# Side-chain changes in a nanobody against M.MthZI

The target was the type II methyltransferase M.MthZI from Methanothermobacter thermautotrophicus.

Target sequence: MKTTHRIYFKNSADMNELKDKSINLVVTSPPYPMVEIWDRLFSELNPKIEETLIDEEDGLRSYNLMHEELEKVWHEVDRVTAPGGVVIINIGDATRKIGKKFQLYPNHVRTIDFFFDRGYQVLPFIIWRKQSNKPTKFMGSGMLPPNAYVTHEHEYILIFRKEGPRQFKTEEERKLRRESAYFWEERNQWFSDVWTDLTGVSQRLNHKNLRKRAAAYPFELAYRLINMYSIMGDWVLDPFLGTGTTMIAAACAGRNSIGYELDHNFKDLIESRINETLKLSNEIVMRRINDHIEFIREKNGKYYSENYKFKVTTRQEQDIRLYYPRTYKKIKNNEFEFFYQEVNPKKERQSKLNI

Starting nanobody, numbered sequentially rather than by an antibody scheme: DVQLVESGGGLVQAGGSLRLSCAASGFYFSKDWMWWGRQAPGKGREWVSGISGSGDYTAYASSVKGRFTISRDNAKNTLYLQMNNLKPEDTALYYCAMAEYYGGYARYFDYWGQGTQVTVSS

Computed backbone of the complex, before any changes:
Amino acid sequence: MKTTHRIYFKNSADMNELKDKSINLVVTSPPYPMVEIWDRLFSELNPKIEETLIDEEDGLRSYNLMHEELEKVWHEVDRVTAPGGVVIINIGDATRKIGKKFQLYPNHVRTIDFFFDRGYQVLPFIIWRKQSNKPTKFMGSGMLPPNAYVTHEHEYILIFRKEGPRQFKTEEERKLRRESAYFWEERNQWFSDVWTDLTGVSQRLNHKNLRKRAAAYPFELAYRLINMYSIMGDWVLDPFLGTGTTMIAAACAGRNSIGYELDHNFKDLIESRINETLKLSNEIVMRRINDHIEFIREKNGKYYSENYKFKVTTRQEQDIRLYYPRTYKKIKNNEFEFFYQEVNPKKERQSKLNI
Amino acid sequence: DVQLVESGGGLVQAGGSLRLSCAASGFYFSKDWMWWGRQAPGKGREWVSGISGSGDYTAYASSVKGRFTISRDNAKNTLYLQMNNLKPEDTALYYCAMAEYYGGYARYFDYWGQGTQVTVSS
Repeated sequence: MKTTHRIYFKNSADMNELKDKSINLVVTSPPYPMVEIWDRLFSELNPKIEETLIDEEDGLRSYNLMHEELEKVWHEVDRVTAPGGVVIINIGDATRKIGKKFQLYPNHVRTIDFFFDRGYQVLPFIIWRKQSNKPTKFMGSGMLPPNAYVTHEHEYILIFRKEGPRQFKTEEERKLRRESAYFWEERNQWFSDVWTDLTGVSQRLNHKNLRKRAAAYPFELAYRLINMYSIMGDWVLDPFLGTGTTMIAAACAGRNSIGYELDHNFKDLIESRINETLKLSNEIVMRRINDHIEFIREKNGKYYSENYKFKVTTRQEQDIRLYYPRTYKKIKNNEFEFFYQEVNPKKERQSKLNI
Repeated sequence: DVQLVESGGGLVQAGGSLRLSCAASGFYFSKDWMWWGRQAPGKGREWVSGISGSGDYTAYASSVKGRFTISRDNAKNTLYLQMNNLKPEDTALYYCAMAEYYGGYARYFDYWGQGTQVTVSS
């Protein structure tokens, strides 16, 4: 088994390298409109935005212009997404004062409207609970009603599907789908409409959880979503690649990927993280097996995995196969091929018992 | 709470050297990538360097590669940036950050310090 991963260092408002209907899953988090750290980026894309923020102090106009820049990318996402494909956008609303006016700028609403108006099915989506570093920044009048404000401490993981449920027509596709299944207890944890187990510092600061955590917090988010909404061999796109988390997560999940990143300075970082991922990949993937073994030990599982010689809760889990990227080669500048090995739970069980 | 306190900035002539330190308190230091960023007057925030939790993996922006060296001492919860052959364009507020981001630019300095000023005279 091998996967292909490509990086394009350019503005993803033009993704002409990608054919129509070629992408099975989009997992991305764009720059958030009206969040101050992104003002420079948006103003470089459209200089009128800086004028509306500073000279005019017109928050609504700034918000609309910033979304117009993102919508150039969403148009390309729509073009390249295959029928039955899933688009996942992690986006937060912005609370901000422009001139004398404080308000929430509802980024999630504008994003939903874009895809809904184009006939996408809006699927049940996830509220991602995250604690703020600055919980008192926008308190308004504090303890004096009615001009006090709620502390905003969540983001959205919006989930859209193009043209109805994906079909699996060949036996090979159906086999890959069965092998790409997740465990019952993972389904129960992952398919929740509120995520609090990735919400932050307090959960990550638990000493036992830190020692058991195989991957960094942003990796786990992408890895979970990729396993939930794609099968092995699928093409995953991130038009706002950043430090390469979606690509690395796709590689660990046995999916192909394409990323767009405007800032070429991230090239060295992404390559360094690829090398770290290869060194840790077996541990990252084996964590799912180890968690299952612990879960099923005290359960009376009704079905059996011949692949891994342990009980499973449902019939759909019997054919699960997990692979990790072992080696890679650079095919050309910014293109990588990963080569895989299947996990070996018998070796891992013996290692766990010796500790 | 995560606290990050930078030190070691100052005024230096072009071609000179400085060593920045970031004292960290919190539970993520040995497990997570740490970062140096900078912000020059009138410019946006710029990623400078990163180092993995183990210290085995490093990365640099192209503008500083070969001149800057990132390191960490996990026993002392301290992050370092050795800056050599400094240029006037390196003048900026330098800060360390302890947050990994994914998939975009959304929040990749959720935990950062106040910064330490580096000024390189021509």

All structures were predicted, and every outcome reflects a model's assessment of the interface rather than a measurement.

## 1. Y28K, Y102S and G104H

The first candidate combined Y28K in CDR1 with Y102S and G104H in CDR3, and by the model it was less likely to bind than the starting reference. Binder Y28 had rested against target R204 and L210, Y102 against target S29, N90, P218, L221 and T245, and G104 had shared a backbone hydrogen bond with target F240. Removing two rings and enlarging a glycine plausibly spoiled this fit, but no reliable pose emerged.

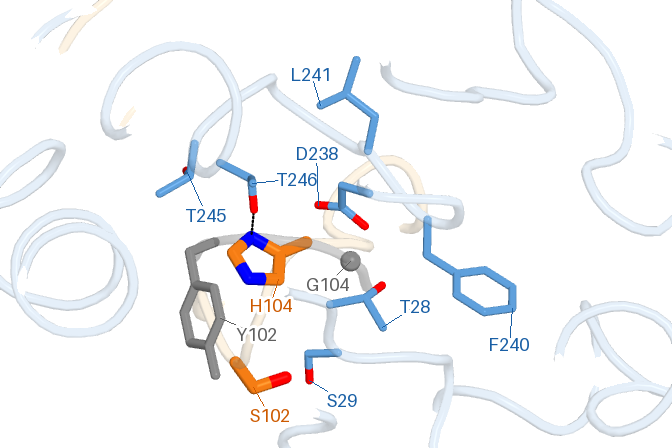
G104H and Y102S near target S29, F240 and T245, with old side chains gray, new ones orange and target residues blue. These views use one predicted model apiece and draw its polar contacts as dashes; the text follows the consensus of the predictions, so the two can differ.

## 2. F27I, W35D and G104T

F27I and W35D in CDR1, with G104T in CDR3, lowered the modelled likelihood of binding. Binder F27 had lacked a stable contact, whereas W35 had lain against target L269. Aspartate would suit that leucine poorly, and threonine might strain the loop at 104, although the uncertain placement left both ideas unconfirmed.

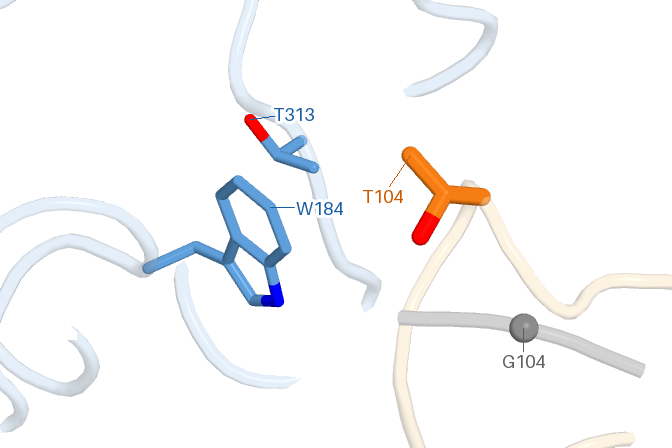
G104T with target W184 and T313, the old binder overlaid on the new pose.

## 3. Y28S, Y101T and G104S

With Y28S in CDR1 and Y101T and G104S in CDR3, the nanobody was predicted to be more likely to bind and became the reference. Binder S28 only grazed target S202, while T101 brushed target P218 and T243, without Y101's backbone hydrogen bonds to T243 and T245. Binder E100 also left target P218. Position 104 switched its backbone partner from target F240 to S29, so CDR3 may have seated better, though no single change could be credited.

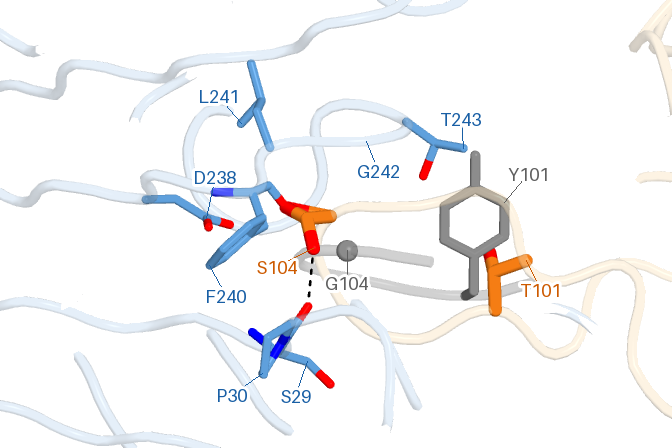
G104S and Y101T near target S29, F240 and T243.

## 4. S28Y, S52T and T101Y

Pairing the reversions S28Y and T101Y with S52T in CDR2 made binding far less likely, by the model. The replaced residues had touched the target only lightly, binder S52 at target E276, and the new complex was poorly defined. Added bulk seemed a likelier cause than lost contacts.

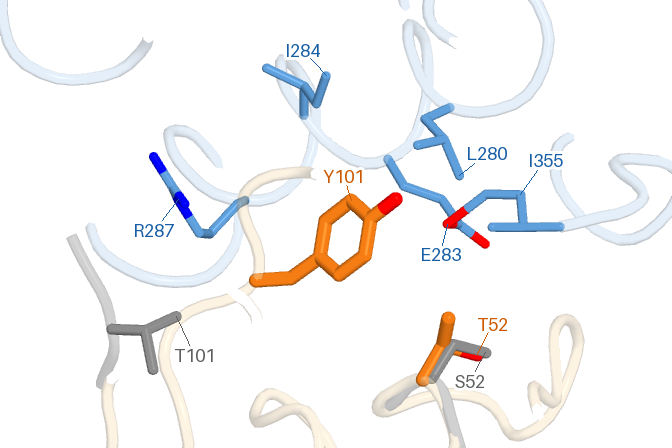
T101Y and S52T with target L280, E283 and R287, the old binder overlaid on the new pose.

## 5. W35D and Y57T

The model judged the candidate carrying W35D in CDR1 and Y57T in CDR2 much less likely to bind. Binder W35 had covered target L269, and Y57 had lain along target N275 and E276. No dependable pose remained, perhaps because this helical surface needed broad aromatic partners.

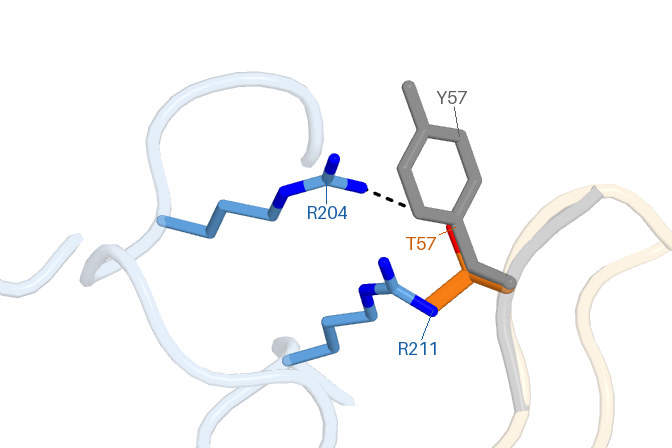
Y57T with target R204 and R211, the old binder overlaid on the new pose.

## 6. S28Y, T101Y and D110I

S28Y and T101Y, this time with D110I in CDR3, sharply reduced the predicted chance of binding. Binder D110 had hydrogen-bonded through its backbone to target N133; the new contacts could not be established. Both candidates restoring these tyrosines fared badly, suggesting that one or both suited S104 less than the original glycine, although each carried a confounding third change.

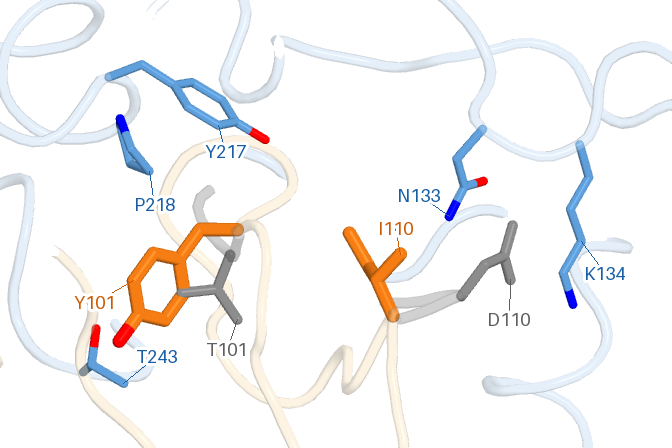
T101Y and D110I near target N133, Y217 and T243.

## 7. Y57N and S104T

Y57N in CDR2 and S104T in CDR3 left the nanobody far less likely to bind in the model, which could not place it reliably. Asparagine removed the ring beside target N275 and E276, while threonine added a methyl group where the binder's backbone had met target S29. Either lost packing or crowding could have been responsible.

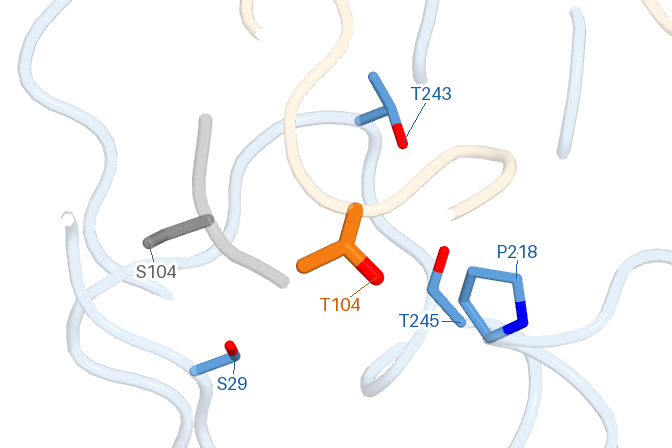
S104T with target S29, P218 and T243, the old binder overlaid on the new pose.

## 8. K31Y and W35Y

Two CDR1 changes, K31Y and W35Y, raised the modelled likelihood of binding and were carried forward. Binder K31 had no steady partner in the reference, whereas Y31 lay against target R213, a more natural neighbour for a ring than for another positive charge. Binder Y35 preserved the contact with target L269, and V2 reached target V201. The new tyrosine–arginine pairing offered a plausible explanation, but neither change was tested alone.

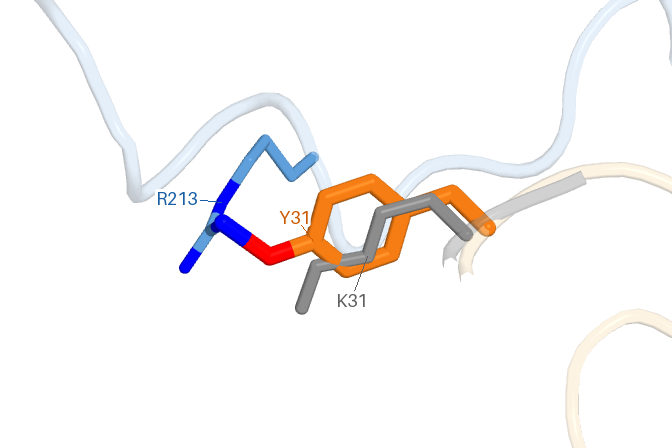
K31Y beside target R213.

## 9. A99T

After A99T in CDR3, predicted binding was about as likely as before, and the reference stood. Alanine had made no consistent contact, and threonine merely skimmed target V201 and P218. The pose shifted, bringing binder Y31 to target H207, K208 and N209 but parting binder V2 from target V201 and binder Y102 from target P218. These gains and losses may have cancelled.

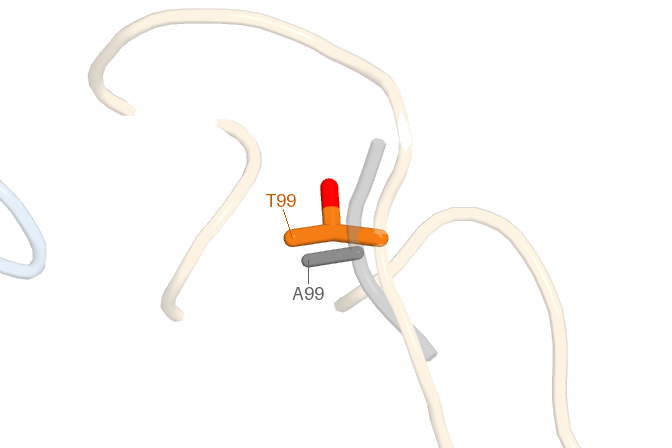
A99T, with no target residue near enough to draw.

## 10. Y31W

Y31W in CDR1 gave a candidate that the model considered less likely to bind. The larger ring left target R213 for H207, K208 and L210. As the nanobody moved, it gained hydrogen bonds elsewhere but lost the one from its S62 to target N265, along with packing at target V201 and P218. Tyrosine appeared the better fit, although the contacts did not clearly show why.

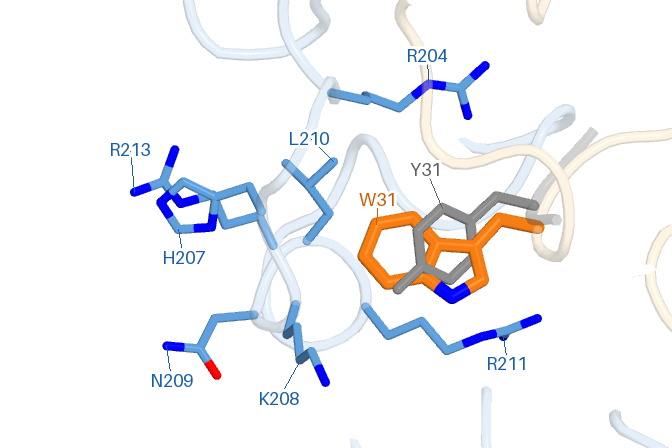
Y31W near target H207, K208, L210 and R213.

## 11. A99G

A99G in CDR3 made the nanobody more likely to bind, by the model, and this candidate became the reference. Glycine itself scarcely touched target V201 and R204. In the shifted pose, binder M98 met target L205, Y31 added target K208, and the backbone of framework G42 hydrogen-bonded to target R40, while V2 left target V201. Since the larger threonine had been tolerated, backbone freedom seemed a better explanation than size alone.

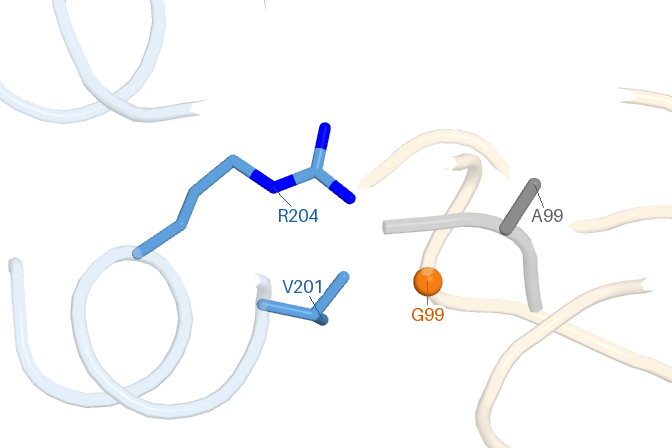
A99G near target V201 and R204.

## 12. Y105M

Y105M in CDR3 left the modelled chance of binding essentially unchanged and was not kept. Tyrosine had contacted target Y32, V35, I37 and W38; methionine retained only Y32. Binder Y31 and D32 lost their packing and salt bridge with target R213, but new hydrogen bonds from binder E100 to target T243 and T245 may have compensated.

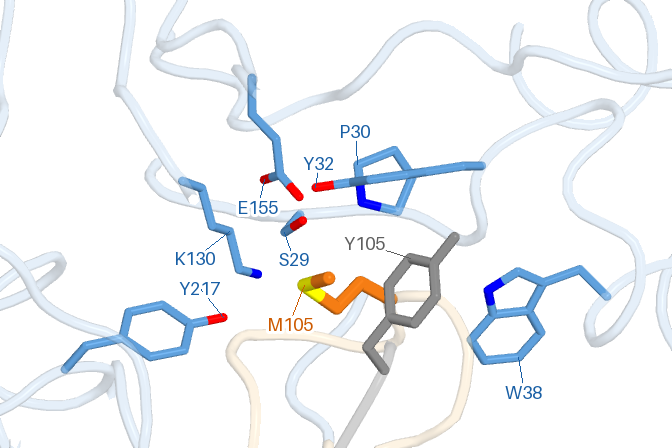
Y105M near target Y32, W38 and Y217.

## 13. A59Y and S104F

With A59Y in CDR2 and S104F in CDR3, binding became far less likely according to the model. Binder A59 had sat against target D268 and L269, while S104 had hydrogen-bonded to the backbone of target S29 and nestled against P30, P31 and W38. Either site may have lacked room for a ring, but there was no trustworthy pose to inspect.

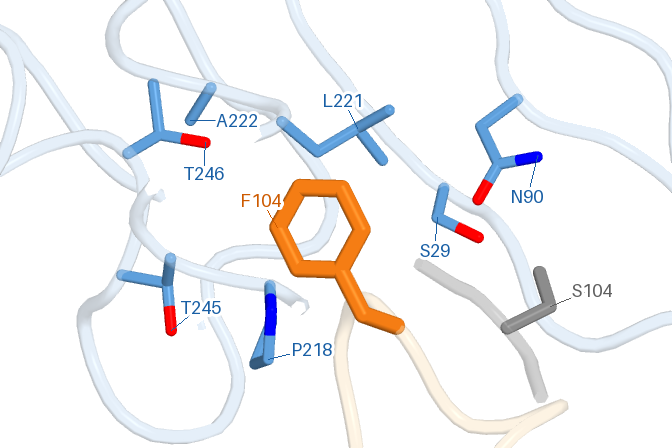
S104F with target S29, P218 and L221, the old binder overlaid on the new pose.

## 14. Y105N

The model found the candidate with Y105N in CDR3 about as likely to bind as the reference, which was retained. Asparagine exchanged tyrosine's broad hydrophobic contact for packing and a hydrogen bond with target W38 alone. Among other adjustments, binder E100 gained a hydrogen bond to target T243 and binder Y31 lost target K208. As with methionine, the result suggested that a ring was dispensable here.

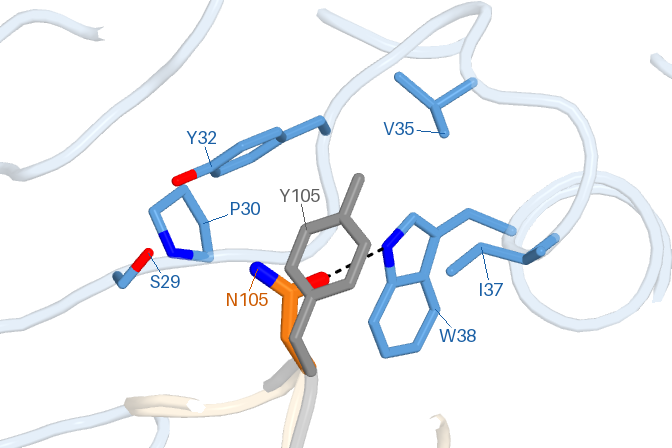
Y105N near target Y32, V35, I37 and W38.

## The final design and the target's preferences

Candidate 11 was the best overall. It carried Y28S, K31Y, W35Y, A99G, Y101T and G104S and was far more likely to bind than the start, by the model, with moderate confidence in its interface.

Final sequence: DVQLVESGGGLVQAGGSLRLSCAASGFSFSYDWMYWGRQAPGKGREWVSGISGSGDYTAYASSVKGRFTISRDNAKNTLYLQMNNLKPEDTALYYCAMGETYGSYARYFDYWGQGTQVTVSS

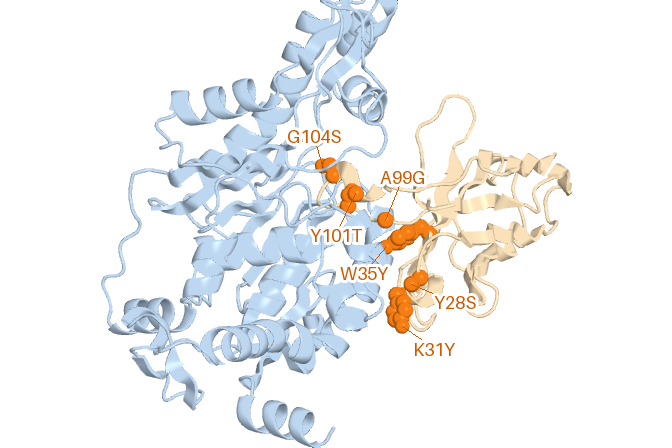
The final complex, with the target pale blue, the binder pale orange and side chains differing from the start as orange spheres.

The predictions favored aromatic binder residues W33, Y35, W47 and Y57 along the target's helical surface from N265 to K279. They placed binder Y31 against target K208, L210 and R213, with salt bridges from binder D32 to target R204 and R213 and from binder K65 to target D268. In CDR3, Y102 reached among target S29, Y217 and L221, and S104 held the backbone of target S29. Of these binder positions, 32, 33, 47 and 65 were never varied, so their roles rested on modelled contacts alone.

The preferred combination had tyrosine at binder position 31, glycine at 99 and small polar residues at 28, 101 and 104, while 105 accepted tyrosine, methionine or asparagine. The predictions disfavored tryptophan at 31. Less certainly, because those changes came in groups, they also argued against removing the rings at 35, 57 or 102, adding bulk at 59, or placing anything larger than serine at 104.